# Side-chain replacements in a minibinder against a Lactococcus helix-turn-helix regulator

The target was a helix-turn-helix transcriptional regulator from Lactococcus.

Target sequence: MEENSNFYLRLEELVRLSHKSNNQVERELGYPRNALNNYKGRGEPSAVRLLELASYFEVSPEFLIGKSLDKEVKSIKEIFERLNMAQRREIFELILDWILSLKESSLK

Starting binder sequence: SDEFDDLLDELLEQLAEIVEEFGDPELYYFVLRKILELVQAYIDPGSTREERRRIRRQIGRDIKREFDKHLRRRRRRRRR

Predicted starting complex, target first:
């Protein structure tokens, strides 16, 4: 419990992806200086803070305090290794189609 | 084989990059969960070919719907 929590890791990622500094996010939310950095380590937000941050970044509170995605990625890879070649090809083509569709939409 | 495992890793990285462009990591989490549902349906020995096709179509619709929601959120935030 001495390492950064999943909450802090996801908060840090959301700030990075917003292209804003911690100070900018803190000012926009009306938080004191270093409020976000104080979650480093084992910090957990109050319910009010969790809801405010989730609303600000437009994500569910469940995502912010949720579990690591590493287990989902590992499970996907482990199951994929057990599929036969025809199944792997079908899944690969489907995922590629989704990626291409998402990229096309993002250009607008 | 390991060749397809490497390609899967590359595809997942491409998805992560798309999410970074949108500033919406919840979309990446959503898509990962849908991919997990898909591979679980494929490994299930009781699944039929028609059943897997139906799941593929439904997952595709779910992903597109969720993506469109996040695009609308991003456009509102960026144009101000």

All structures and binding effects described here were predicted by computation, and none was measured.

## Helices 1 and 2 and their connecting loop

The binder variant D24Y/Y42R scored below the starting design, which remained the incumbent. In helix 2, Y42 had rested against target L83, Q87 and I91 and hydrogen-bonded to E90, whereas loop residue D24 had only grazed target L17. The variant could not be placed reliably. Arginine may have filled the aromatic site poorly despite the nearby acid, but the two replacements were not separated.

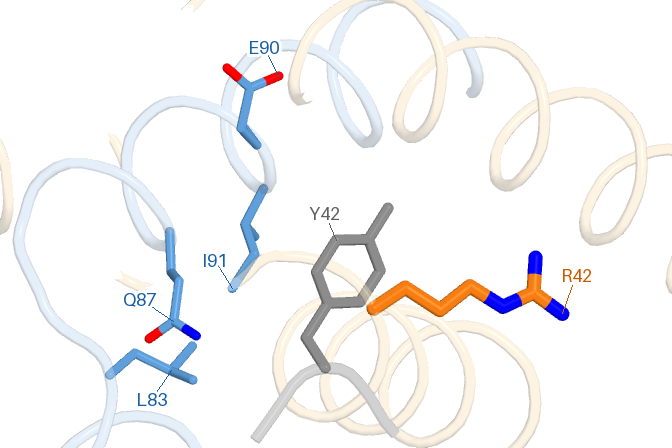
Y42R beside target L83, Q87, E90 and I91, with the old side chain in gray, the new one in orange and target residues in blue. In every panel, a dashed line is a polar contact in that particular model; a bond that most other predictions lack is treated as absent in the text.

S1D/L11A was predicted to be harmless but no improvement, and was not kept. In helix 1, L11 had nestled among target F92, I95, L96 and I99, a patch that alanine hardly reached. D1 lost the serine's faint contact with target R88, while binder F4 gained contact with target R89. The contacts did not explain why shortening L11 cost so little.

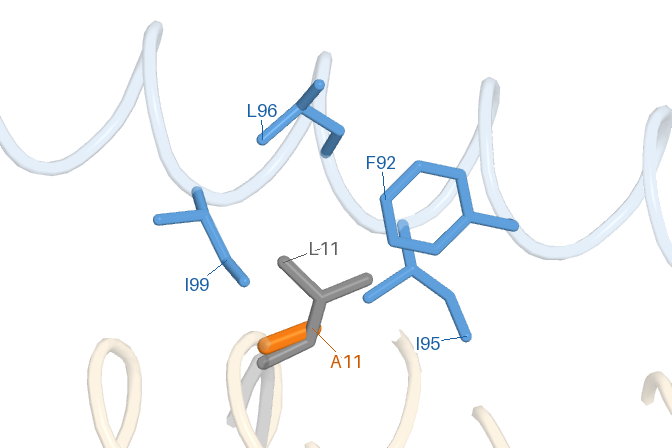
L11A with target F92, I95, L96 and I99.

The calculation strongly disfavored L8K/E26T and gave it no dependable binding mode. L8 in helix 1 had lain against target K77 and F80, and E26 in helix 2 had met target V59 and F63 and hydrogen-bonded to S60. Lysine may have brought a repelling charge toward K77, or threonine may have been too short to reach S60.

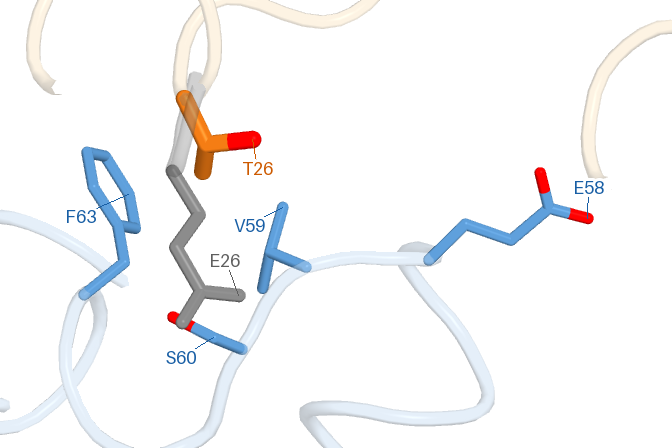
E26T with target E58, V59, S60 and F63.

L11Q/Q14E/F67Y was predicted to be harmful. In the incumbent, L11 covered the hydrophobic patch around target F92, Q14 brushed target I99 and K103, and F67 in helix 3 leaned on target L102 and S105. Each replacement added polarity near nonpolar surface, but the variant's placement was too uncertain to single one out.

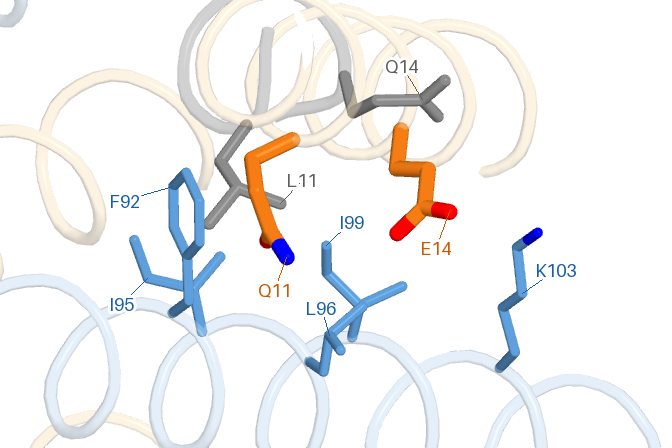
L11Q/Q14E with target F92, I95, L96, I99 and K103.

L15F/Y42H scored far below the incumbent, and no trustworthy complex emerged. Phenylalanine may have crowded the spot where L15 of helix 1 had met target I99. Histidine, smaller than tyrosine, may have failed to span target L83, E90 and I91. Both variants lacking Y42 had thus fared badly, although each carried a second replacement.

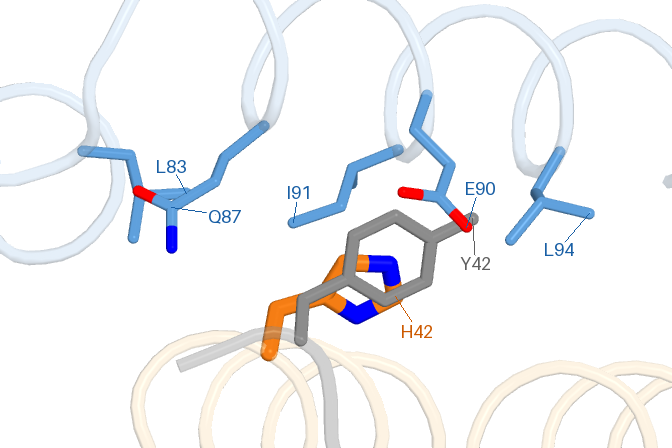
Y42H with target L83, Q87, E90, I91 and L94.

Y28E/L32Y, on successive turns of helix 2, was disfavored by the calculation. Both original residues had touched target L69, and L32 had also reached target V73 and I76. The new contacts could not be established, but this aliphatic surface plausibly suited a carboxylate or a bulkier ring poorly.

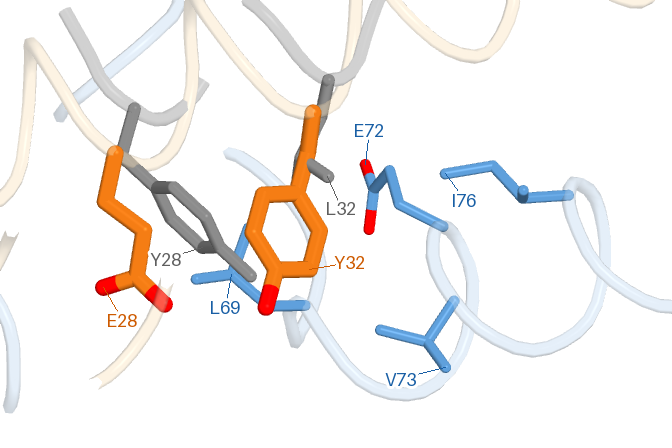
Y28E/L32Y with target L69, E72, V73 and I76.

I18V/L38E was predicted to be very harmful, leaving the starting design in place. I18 in helix 1 had contacted target I99, L102 and K103, and L38 in helix 2 had sat among target I91, L94 and W98. Although the variant's position was unresolved, the cost of burying a charge at position 38 seemed a likelier cause than the modest shortening at 18.

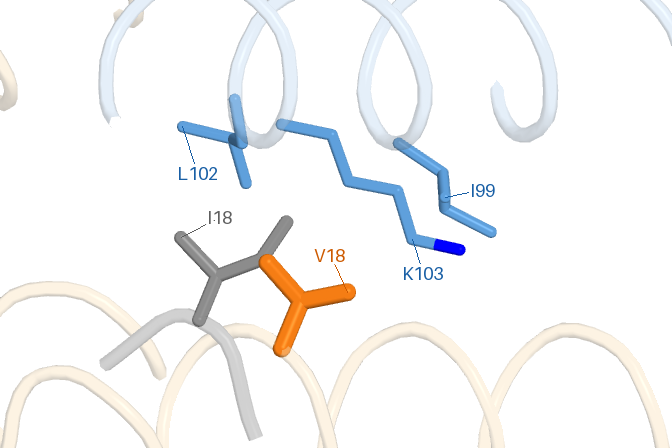
I18V with target I99, L102 and K103.

## Helix 1 and the polar margins

F4Y/Q14E/E21P, all in helix 1, scored above the starting design and became the incumbent. Y4 kept the phenylalanine's contacts with target F80, M85 and R88 and added R89 and F92. Where Q14 had made only glancing contact, E14 lay against target I99 and formed a salt bridge with K103. P21 gave up a marginal contact with target S106.

Elsewhere, binder I63 and F67 gained target L102 and S106, respectively, and binder E20 lost its salt bridge to target R16. The broader aromatic contact and the new charge pair were both plausible sources of the gain.

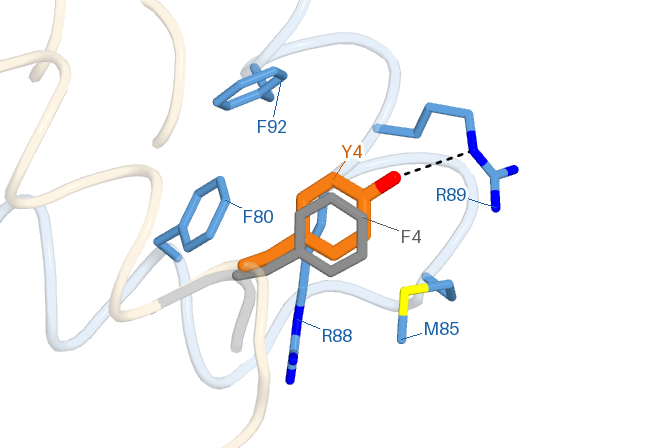
F4Y with target F80, M85, R88, R89 and F92.

D5T/K64Q was predicted to be helpful and was carried forward. In helix 1, D5 had held a negative charge close to target E81, and threonine preserved the contact without that charge. In helix 3, K64 had scarcely reached target S105, whereas glutamine hydrogen-bonded to both S101 and S105. Relief of repulsion, the new bonds or both apparently outweighed a lost contact between binder L8 and target K77.

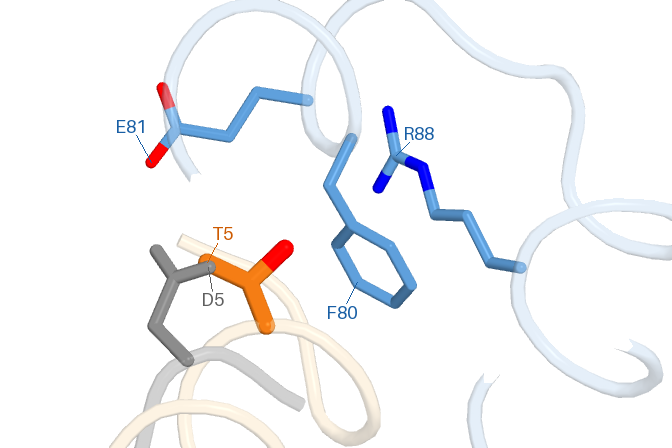
D5T with target F80, E81 and R88.

T5S/R73L/R80P scored about level with the incumbent and was set aside. Serine hydrogen-bonded to target E81, suggesting that either small hydroxyl side chain suited position 5. L73 in helix 3 lost the arginine's salt bridge and backbone hydrogen bond to target E58, but binder R77 gained a salt bridge there, perhaps in compensation. At the terminus, P80 removed a positive charge near target K20.

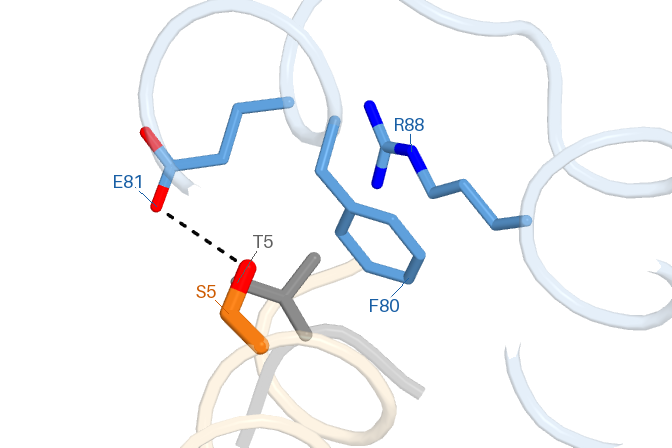
T5S with target F80, E81 and R88.

## The nonpolar faces of helices 1 and 2

L12V/L15R was heavily disfavored by the calculation, which found no convincing arrangement for it. In helix 1, L12 had only skimmed target V73, while L15 had pressed against target I99. Together with the earlier phenylalanine variant, this hinted that position 15 preferred a moderately sized aliphatic side chain, though neither replacement was tested alone.

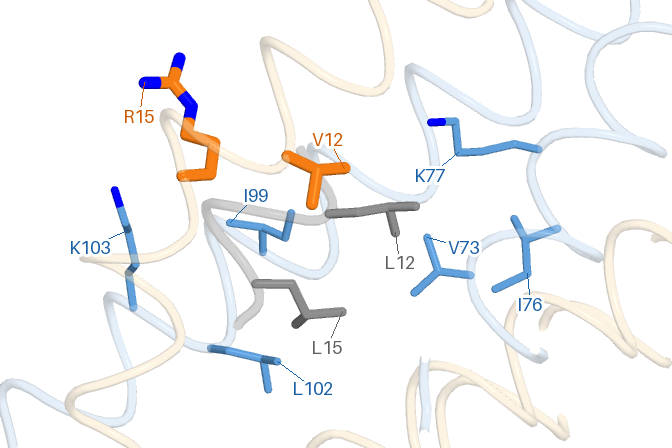
L12V/L15R, laid onto the earlier design's pose, with target V73, I76, K77, I99, L102 and K103.

L36V/V39P/R76L scored far below the incumbent. In helix 2, V36 retained target I76 but lost S75, and P39 retained target I79 but lost I91. L76 in helix 3 gave up a salt bridge to target E58. Among other shifts, binder I35 exchanged target I76 for W98, and binder T5 parted from target E81. Proline lacks the amide hydrogen that a helix uses for bonding, so distortion of helix 2 may have contributed.

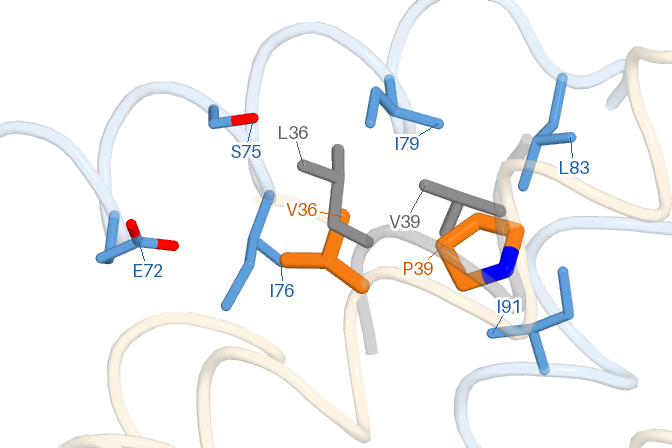
L36V/V39P with target E72, S75, I76, I79, L83 and I91.

L11K/V39W/L71Y was predicted to be severely harmful and yielded no reliable geometry. V39 had fitted against target I79 and I91, where tryptophan was probably too large. Lysine would also have brought charge to the hydrophobic patch around target F92. L71 in helix 3 had made only slight contact with target S105.

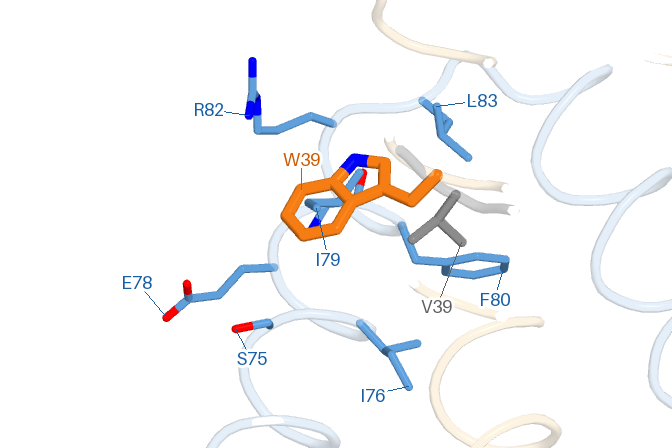
V39W, laid onto the earlier design's pose, with target residues including I76, I79, F80 and L83.

## Peripheral positions and the arginine-rich tail

E20A/R80Q was predicted to be neutral, and the incumbent stood. E20 in helix 1 no longer had a steady partner, and alanine merely brushed target L17. Q80 removed the terminal arginine's charge from near target K20, while binder Y29 lost contact with target F63. As with proline, neutralizing position 80 brought no evident benefit.

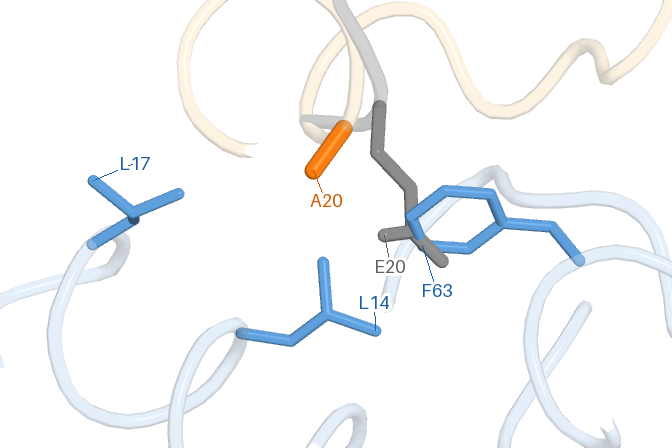
E20A with target L14, L17 and F63, the old binder laid onto the new pose.

The calculation favored L7G/R74Y, which became the incumbent. In helix 1, L7 had rested on target F92, which glycine hardly touched. Position 74 in helix 3 had no persistent target contact before or after. The contacts therefore offered no explanation, and neither replacement could be credited individually.

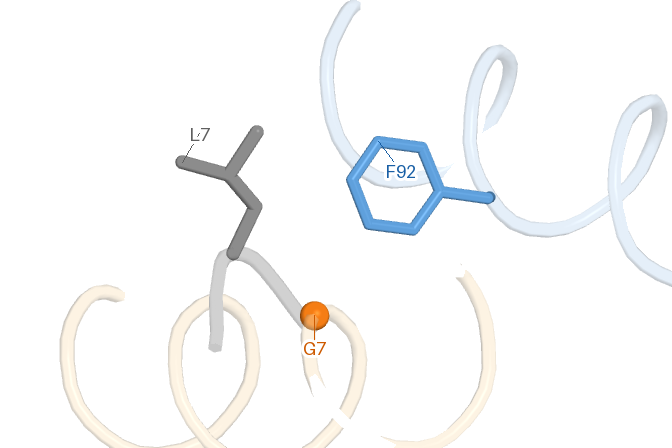
L7G with target F92.

## Hydrophobic contacts across the three helices

L11Q/I43L scored on a par with the incumbent and was not adopted. Q11 kept target F92, I95 and I99, lost L96 and hydrogen-bonded to the F92 backbone. L43 in helix 2 met target I79, R82 and L83, as isoleucine had. Binder L8 regained target K77, and binder Q40 reached I79. Like the alanine variant, this suggested that position 11 tolerated some uncharged alternatives to leucine.

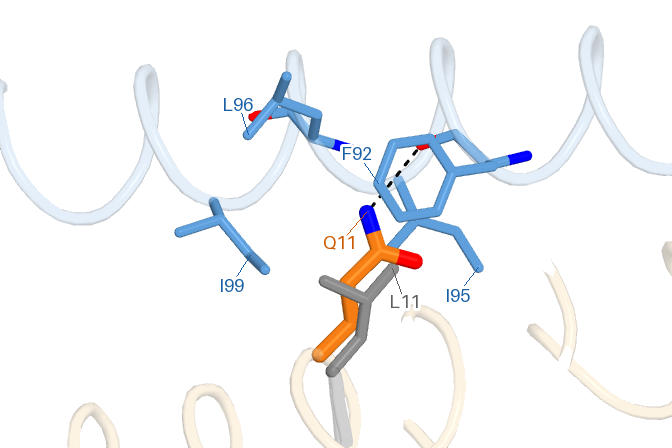
L11Q with target F92, I95, L96 and I99.

L36A/I43L/F67Y was predicted to be harmful. L36 had lain against target S75 and I76, whereas alanine only grazed I76 and I79. L43 kept the isoleucine's partners, and Y67 held target L102 and S106 but lost S105. Despite gains elsewhere, binder L32 lost target L69 and binder Y42 lost target L83, consistent with a looser fit of helix 2.

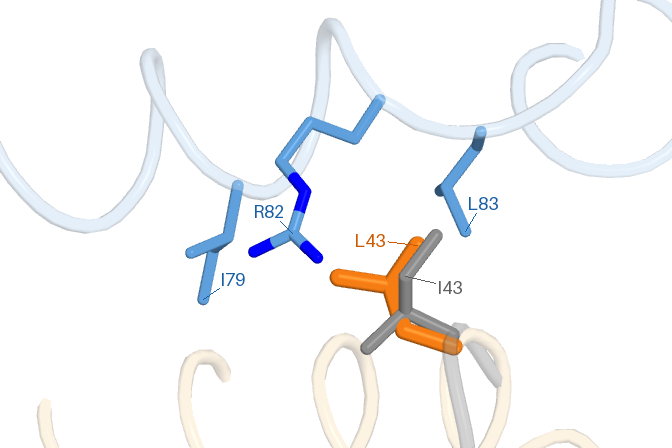
I43L with target I79, R82 and L83, the old binder laid onto the new pose.

L36A/F67Y also scored below the incumbent, so the loss did not require I43L. A36 made only faint contact with target I76, and binder L32 again lost target L69. Y67 retained target L102, S105 and S106. The contacts pointed toward the shortened side chain at 36, but every variant containing F67Y had been disfavored, so a cost from its hydroxyl remained possible.

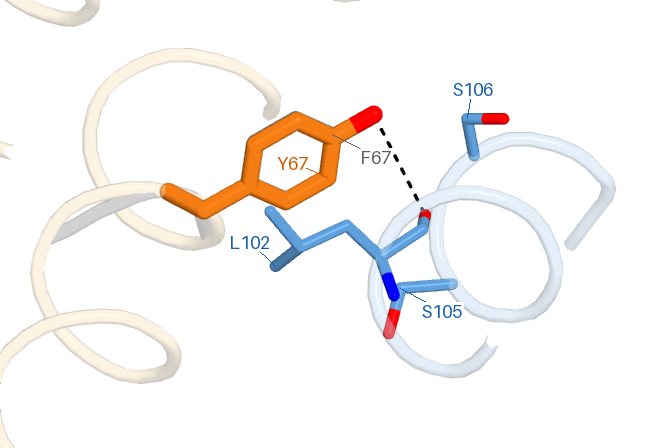
F67Y with target L102, S105 and S106, the old binder laid onto the new pose.

## The interface as a whole

The best design carried F4Y/D5T/L7G/Q14E/E21P/K64Q/R74Y. It scored far above the starting design, and its interface was predicted with confidence.

Final binder sequence: SDEYTDGLDELLEELAEIVEPFGDPELYYFVLRKILELVQAYIDPGSTREERRRIRRQIGRDIQREFDKHLRRYRRRRRR

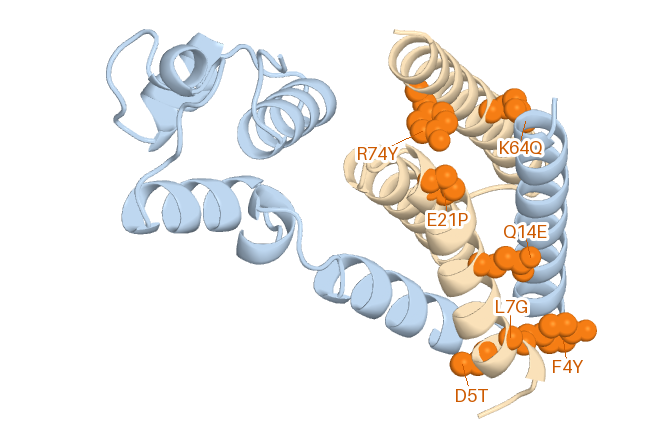
The final complex, with the target in pale blue, the binder in pale orange and side chains that differ from the start as orange spheres.

The predictions favored a broad hydrophobic face against the target helices from V73 to S106. On the binder, this comprised Y4, L8, L11, L15 and I18 in helix 1; Y28, Y29, L32, I35, L36, L38, V39, Y42 and I43 in helix 2; and I59, I63 and F67 in helix 3. The better designs kept leucine at 8, 15, 32, 36 and 38, compact valine at 39, and a tyrosine at 42 that hydrogen-bonded to target E90. Position 11 appeared more permissive, and 43 accepted leucine.

Around this face, the predictions favored tyrosine at 4, a small uncharged side chain at 5 beside target E81, an acid at 14 opposite target K103, and an amide at 64 for target S101 and S105. They disfavored variants that put charge at hydrophobic positions, placed proline or tryptophan at 39, shortened L36, or replaced Y42 or F67. Because replacements always came in groups, these preferences for individual positions remained inferences.